The surface this nanobody covered on its target, a HEPN domain protein from Clostridium, was almost entirely helical. It offered a patch of exposed hydrophobic side chains, bordered by a mix of acidic and basic residues.

Target sequence: MVKKKELQKLSDRKLEELKKLYDARFYDSVVEQSGLVVEYGLKASICKNIKKDMYPEYGRYKIHEPEKLIDLANLRNDLELEKSNNIDFFVSWSLLSKWSVNFRYRPIGSSDEKESKEYIKALDDQIGGVHPWIRKHW

Starting nanobody: QVQLQESGGGLVEAGGSLRLSCLGSGLPIRYSTIGWFRQAPGKEREFVASINPSGDSTNYADSVKGRFTISRDNAKNTVYLQMSSLKPEDTAVYYCAGVTERGESVWGQGTQVTVSS

Here is the predicted structure of the unmutated complex.
């Protein structure tokens, strides 16, 4: 089991790691790992929602999909409101919600600089970034 | 390259119906969440409705719930907005939008909907 506060730190740290991977031109790794920023952050938000310090690593909580994590965090209404009021966030979430743990099996060279930059922007953008939004809810 | 093209706009009397289409070209949109947005003169662009890739999750702005229905036909690479019980305040340019597999946002050119009383 992982503490809520550690999930928050993992989310923040992973985003900084993605920026370093981008600078080193590991574009496949940026895209592959981008969803982990969202997963860690939403799992911290789930801990808040269920009022526990530790994330339960069993049953319905053993999921990775951003859309399912939103529902477990009870953030569906907040998410749809933000998408409706913030076009840049709508775009960012549309990209990140497609992320899958199966991205790790994509062939080497599947991602390029442009795609990697769009994933980092979708996470980190000051206006439409998904990670700043998640931080408001953990 | 990748484009979205709206059609089906026009002039309609209050209480009437229109069906808007959003046709993707150059990229299968079946993998993308597609949203409809609208902009009335002098106002900011606002969200209307969205539909996920499989079509089993939809969302609507409160102002259109119960009157508008979003749907998709992935075989035709098209998303539809069925508008019923139209009101003068629905008058706007309607845009569809999505995100490519490479993360780029794509917007159509818009289609005018004018609802007269």
């Amino acid at each position: 089991m992982v503490k809520k506060k550690e999930l928050q730190k993992l989310s923040d740290r992973k985003l900084e790691e993605l920026k370093k991977l981008y600078d080193a031109r590991f574009y496949d790794s940026v895209v592959e790992q981008s969803g982990l920023v969202v997963e860690y952050g939403l799992k911290a938000s789930i801990c808040k929602n269920i009022k526990k310090d530790m994330y339960p690593e069993y049953g319905r909580y053993k999921i990775h999909e951003p859309e399912k994590l939103i529902d477990l965090a009870n953030l569906r209404n907040d998410l749809e409101l933000e998408k409706s009021n913030n076009i840049d966030f709508f775009v960012s979430w549309s990209l990140l919600s497609k992320w899958s743990v199966n991205f790790r099996y994509r062939p080497i060279g599947s991602s390029d600089e442009k795609e990697s930059k769009e994933y980092i922007k979708a996470l980190d953008d000051q206006i439409g970034g998904v990670h700043p939004w998640i931080r408001k809810h953990w | 390259q990748v484009q979205l093209q709206e059609s089906g706009g026009g002039l309609v009397e209050a209480g009437g119906s229109l069906r808007l289409s959003c046709l993707g070209s150059g990229l299968p949109i079946r993998y993308s969440t597609i949203g409809w947005f609208r902009q009335a003169p002098g106002k900011e662009r606002e969200f209307v409705a969205s539909i996920n890739p499989s079509g089993d999750s939809t969302n609507y702005a409160d102002s259109v719930k119960g009157r508008f229905t979003i749907s998709r036909d992935n075989a035709k690479n098209t998303v539809y907005l069925q508008m019923s019980s139209l009101k003068p305040e629905d008058t706007a340019v309607y845009y569809c939008a999505g995100v490519t597999e490479r993360g780029e946002s794509v917007w159509g050119q818009g289609t005018q909907v004018t609802v007269s009383s």

All structures and effects described here came from comparing computer predictions of the complex, and none was measured. Residues are numbered sequentially along each chain, without an antibody numbering scheme.

At the start, the nanobody's T33, F37 and S50 gathered around the target's F90, while its framework residues F37, R45 and W107 covered the target's I87. From CDR3, V99 lay across the target's V91, S94 and L95. The target's K98 made hydrogen bonds with the nanobody's S32 and the backbone of V99. Each trial mutated the best design so far, called the reference, and was compared with it.

The first trial combined E104D and S105E in CDR3, and computed binding went down. In the reference, E104 formed a salt bridge with the target's K114, and S105 rested against the target's V91. The variant could not be placed on the target with confidence. A shorter acid might have struggled to reach the lysine, or a new charge might have suited the valine poorly, but the two effects could not be separated.

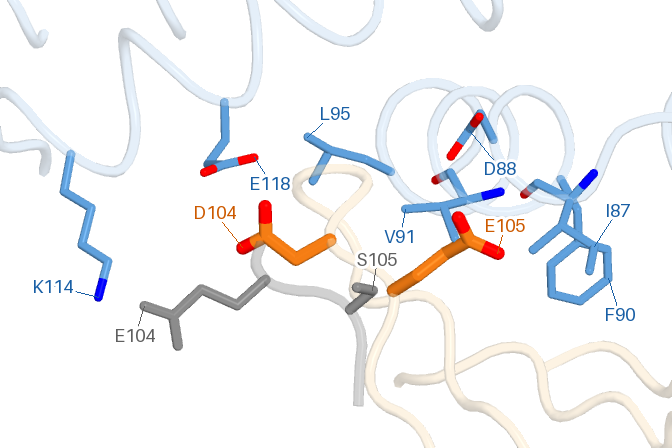
E104D and S105E overlaid on the earlier pose near the target's V91 and K114, with old side chains in gray, new ones in orange and target residues in blue. Each close-up shows one of several predicted models, with close polar atoms joined by dashes; only those that persist from model to model count as bonds in the text.

Trial 2 made the CDR3 mutation G103A, which was predicted to stabilize the complex greatly. The glycine had only grazed the target's L95 and E118. Alanine packed against both, as well as the target's E115 and Y119, and elsewhere the nanobody's F47 gained contact with the target's F90. The added methyl group probably filled a small gap, and it may also have stiffened the loop. This design became the reference.

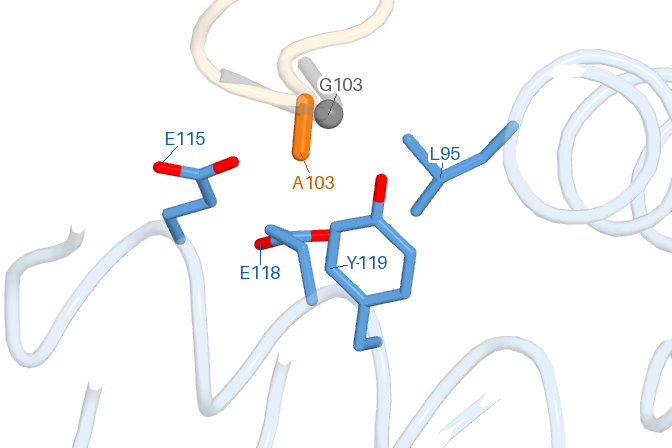
G103A among the target's L95, E115, E118 and Y119.

Y31L in CDR1 and N59F in CDR2 came together in trial 3 and were computed to be unfavorable. Position 31 only brushed the target's K98 with either side chain. The visible change was at 59, where asparagine had hydrogen-bonded to the target's E80 and S84. Phenylalanine still leaned on E80 but had no polar group to keep those bonds. That was a plausible cost, although neither mutation was tested alone.

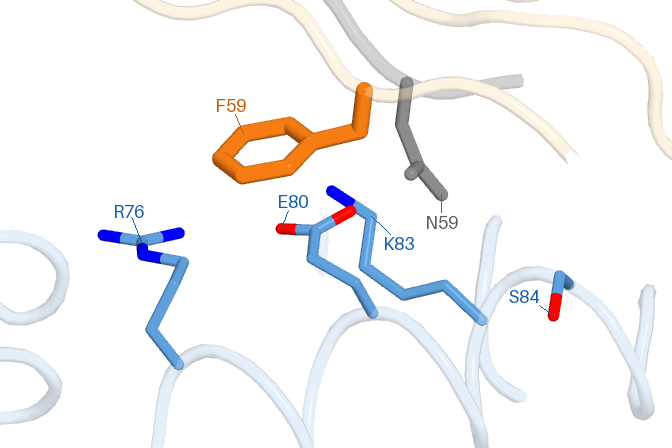
N59F near the target's R76, E80, K83 and S84.

In trial 4, E101Q in CDR3 was predicted to be very harmful. The glutamate had made only marginal contact with the target's E115, and the glutamine was just as loosely associated with the target's K98. These contacts did not explain so large a drop. Since the two side chains are nearly the same size, the loss of negative charge was a possible cause.

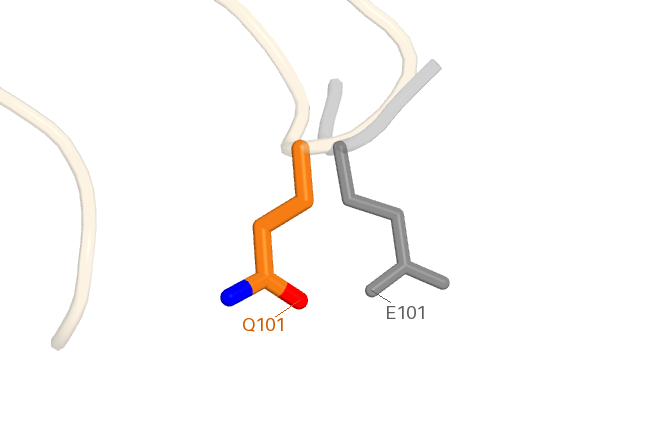
E101Q, with no target residue near enough to be drawn.

Trial 5 tried S105N in CDR3, and computed binding fell sharply. The serine had sat against the target's V91, whereas the asparagine variant yielded no reliable binding pose. A larger polar group may have been hard to accommodate against that hydrophobic side chain.

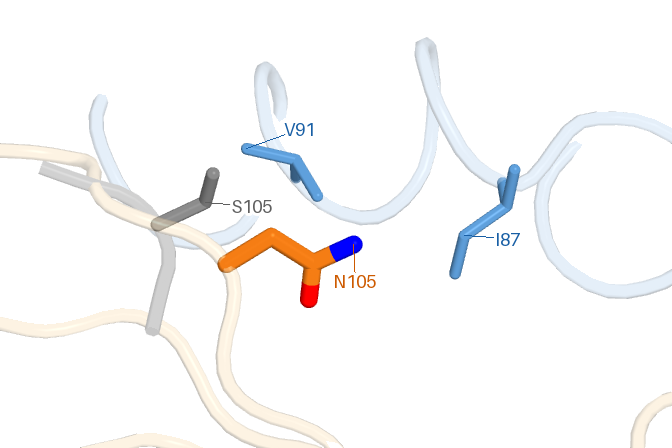
S105N with the target's I87 and V91.

G35L, at the end of CDR1, was predicted in trial 6 to destabilize the complex severely. The glycine lay at the fringe of the target's F90, and with leucine there the position of the nanobody became uncertain. An extra hydrophobic group beside an aromatic ring can look attractive, but the nanobody's T33, F37, F47 and S50 already surrounded this one. There was probably no room for leucine.

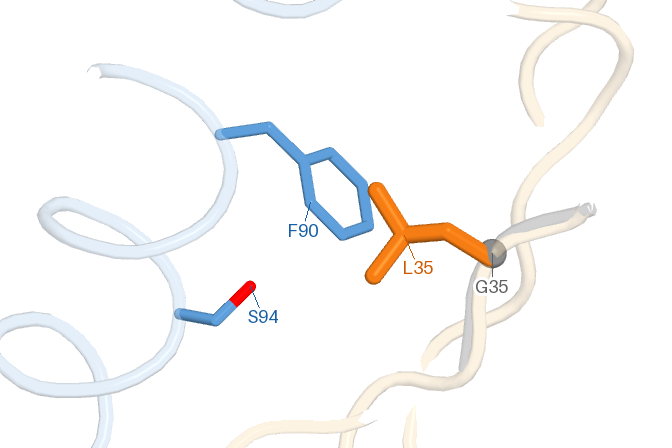
G35L superimposed on the earlier pose, beside the target's F90 and S94.

Trial 7 introduced E101D in CDR3, which was computed to be highly favorable. Where glutamate had hovered at the edge of the target's E115, another acid, aspartate formed a salt bridge with the target's K98. Removing one methylene group apparently put the carboxylate in a better position. Alongside the glutamine result, this suggested that both charge and length mattered here. The reference now carried G103A and E101D.

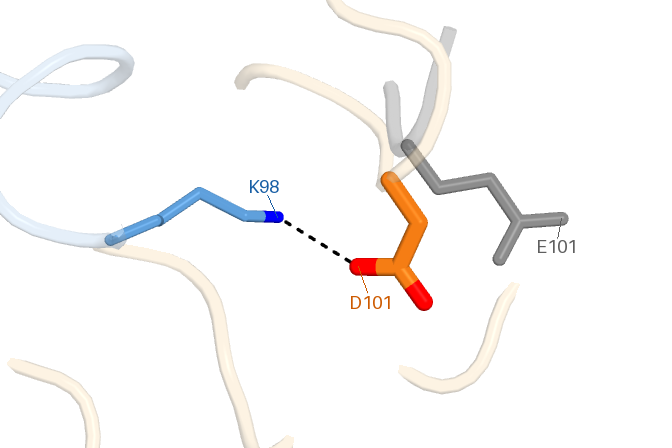
E101D and the target's K98.

With S57R in CDR2 and R102K in CDR3, trial 8 saw computed binding go up. The serine had scarcely reached the target's R76. Arginine packed against it and made a salt bridge with the target's D71, at the price of bringing two positive charges close together. At 102, the arginine's salt bridge to the target's D112 disappeared, leaving lysine in faint contact with the target's S110 and E115.

Elsewhere, the backbone of the nanobody's Y31 gained a hydrogen bond to the target's K98, while its N59 lost one to the target's E80. The new bridge to D71 was an appealing explanation, but the gain could only be assigned to the pair. Both mutations entered the reference.

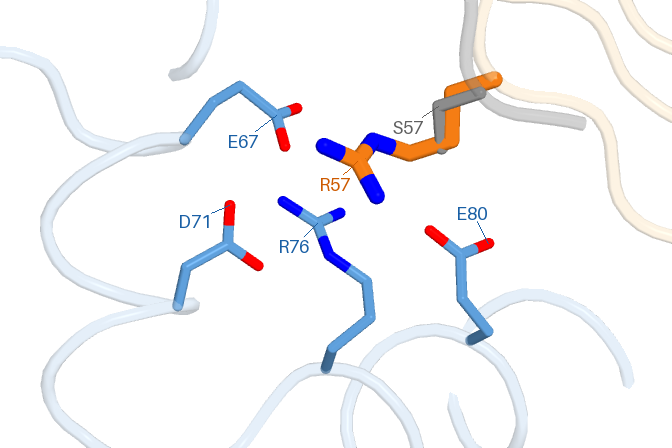
S57R near the target's E67, D71, R76 and E80.

Trial 9 tested A103K in CDR3, and the mutation was predicted to be strongly destabilizing. Alanine had nestled among the target's L95, E115, E118 and Y119, and the lysine variant had no dependable pose. The two glutamates might have seemed to invite a positive charge. Taken together, however, glycine, alanine and lysine pointed to a space big enough for a methyl group and too tight for a long side chain.

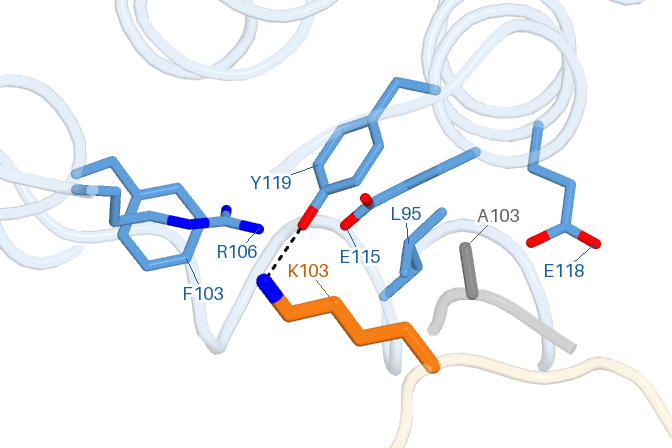
A103K with the target's L95, R106, E115, E118 and Y119.

The CDR1 mutation S32Y followed in trial 10, and computed binding dropped steeply. Serine had hydrogen-bonded to the target's K98, which tyrosine hardly contacted. Both residues carry a hydroxyl, but tyrosine holds it much farther from the backbone, probably too far out to meet the same lysine.

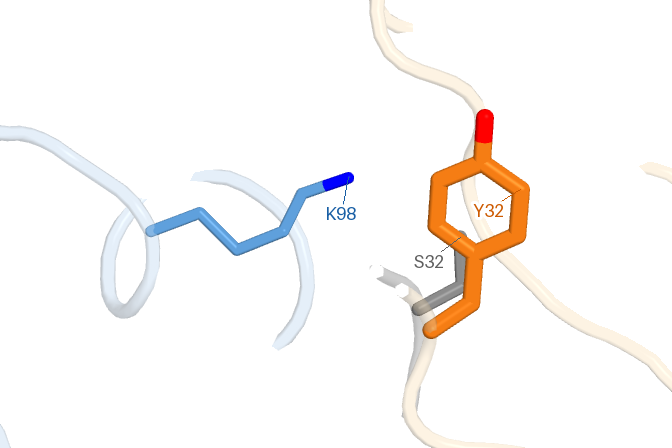
S32Y beside the target's K98.

Trial 11 paired S32N with T33Y in CDR1, a combination computed to be very unfavorable. Asparagine failed to keep the serine's hydrogen bond to the target's K98. Tyrosine gave up the threonine's packing on the target's F90, instead touching the target's S94 and hydrogen-bonding to its E67.

The changes spread further. The nanobody's E104 and S105 settled against the target's K114 and V91, respectively, but K98 lost both its bond to the Y31 backbone and its salt bridge with D101. The new contacts seemed not to make up for this unraveling around the lysine, though the share due to each mutation was unknown.

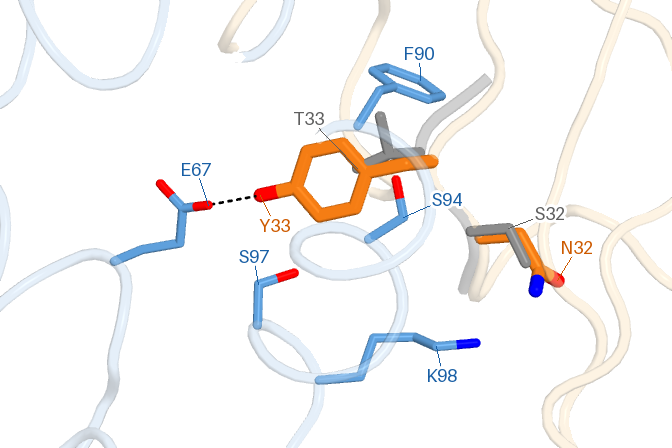
S32N and T33Y with the target's E67, F90, S94 and K98.

In trial 12, D101Y in CDR3 was predicted to do substantial harm. The salt bridge to the target's K98 vanished, and tyrosine merely skimmed that residue and the target's E115. The nanobody's S105 gained packing on the target's V91, but its Y31 backbone lost the hydrogen bond to K98. Of the residues tried at 101, only aspartate had formed the bridge, which supported the idea that this position needed a short acid.

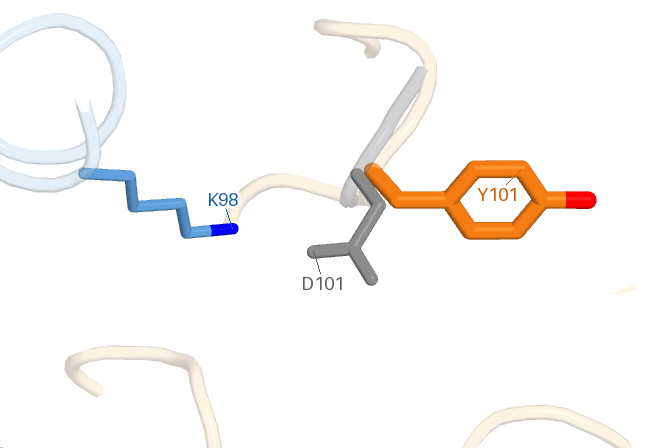
D101Y next to the target's K98.

Trial 13 made S105D in CDR3, and computed binding went down a long way. In this reference the serine touched the target's V91 only lightly, yet replacing it left the complex without a trustworthy pose. Burying a carboxylate beside valine would be costly. Because neutral asparagine had also fared badly, size or a change in loop shape probably mattered as well.

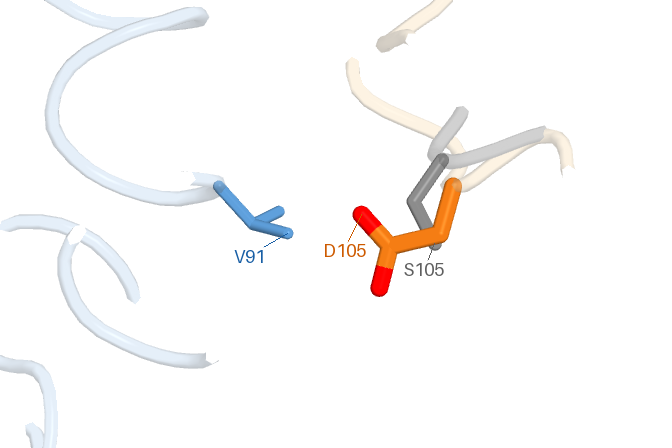
S105D laid over the earlier pose, with the target's V91.

R57Y in CDR2, the mutation in trial 14, was predicted to destabilize the complex. Tyrosine kept the packing against the target's R76 and removed the like-charge pairing, but it replaced the salt bridge to the target's D71 with a hydrogen bond. The nanobody's Y31 backbone also let go of the target's K98. Arginine's attraction to D71 thus appeared to be worth its repulsion from R76.

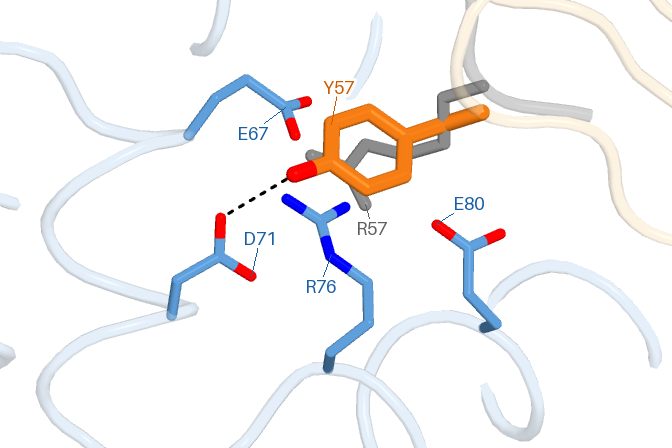
R57Y among the target's E67, D71, R76 and E80.

Trial 15 combined S32K in CDR1 with E104D in CDR3 and was computed to be strongly unfavorable. The reference had a hydrogen bond from S32 to the target's K98 and a salt bridge from E104 to the target's K114. No convincing pose emerged for the variant. Lysine at 32 could have repelled K98, and aspartate could have fallen short of K114. Since E104D never appeared alone, its own effect remained unresolved.

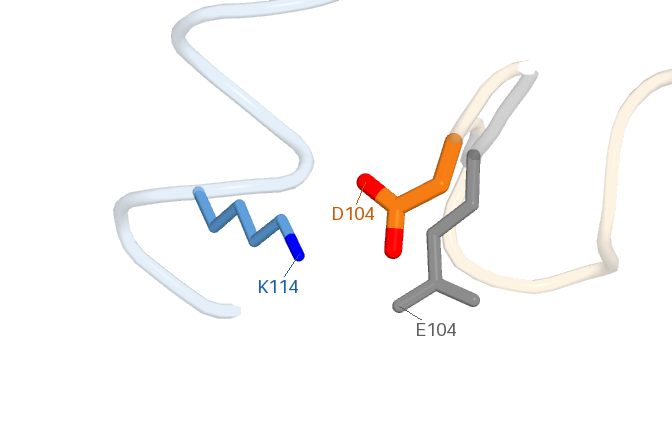
E104D mapped onto the earlier pose, near the target's K114.

In trial 16, N59T in CDR2 was predicted to be harmless, leaving computed binding about the same. Asparagine packed against the target's E80, and threonine kept that contact while adding a hydrogen bond to it. Bonds at an exposed edge compete with water, which may be why this one brought no clear gain. The reference stayed as it was.

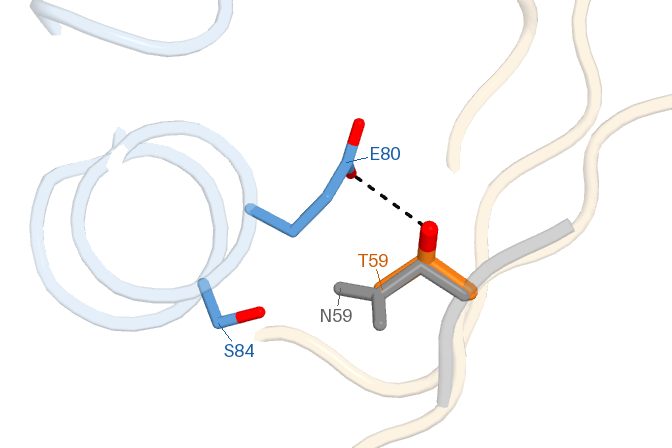
N59T with the target's E80 and S84.

The best design overall was the one from trial 8, carrying S57R, E101D, R102K and G103A. Its interface was modelled with confidence, and its predicted binding was far better than that of the starting nanobody.

Final nanobody: QVQLQESGGGLVEAGGSLRLSCLGSGLPIRYSTIGWFRQAPGKEREFVASINPSGDRTNYADSVKGRFTISRDNAKNTVYLQMSSLKPEDTAVYYCAGVTDKAESVWGQGTQVTVSS

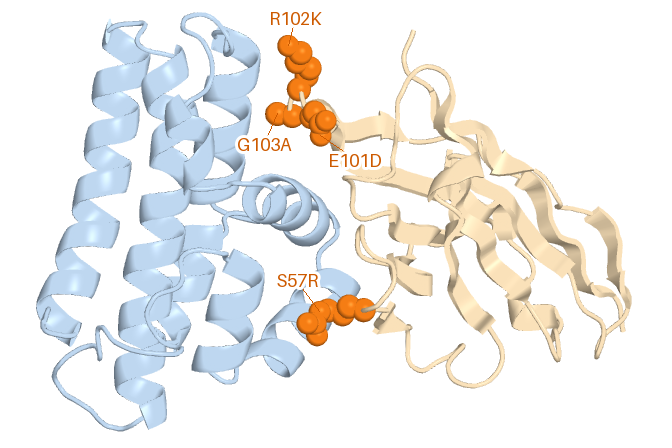
The whole final complex, with the target in pale blue, the nanobody in pale orange and the side chains that differ from the start as orange spheres.

For this target, the predictions favored a hydrophobic center held by snug packing. The nanobody's T33, F37, R45, F47, S50, V99 and W107 covered the patch around the target's I87, F90, V91 and L95, although most were never varied. Small residues did best at the margins of that patch: glycine at nanobody position 35, serine at 105, and alanine at 103 to fill the gap by the target's L95 and Y119.

Around the center, the predictions favored polar groups with the right reach. The target's K98 was best served by aspartate at nanobody position 101 and serine at 32, supported by the backbones of Y31 and V99. Arginine at 57 suited the target's D71, glutamate at 104 paired with the target's K114, and either asparagine or threonine was acceptable at 59. The changes to avoid were added bulk at 32, 35 or 105, a long side chain at 103, and loss of the negative charge at 101.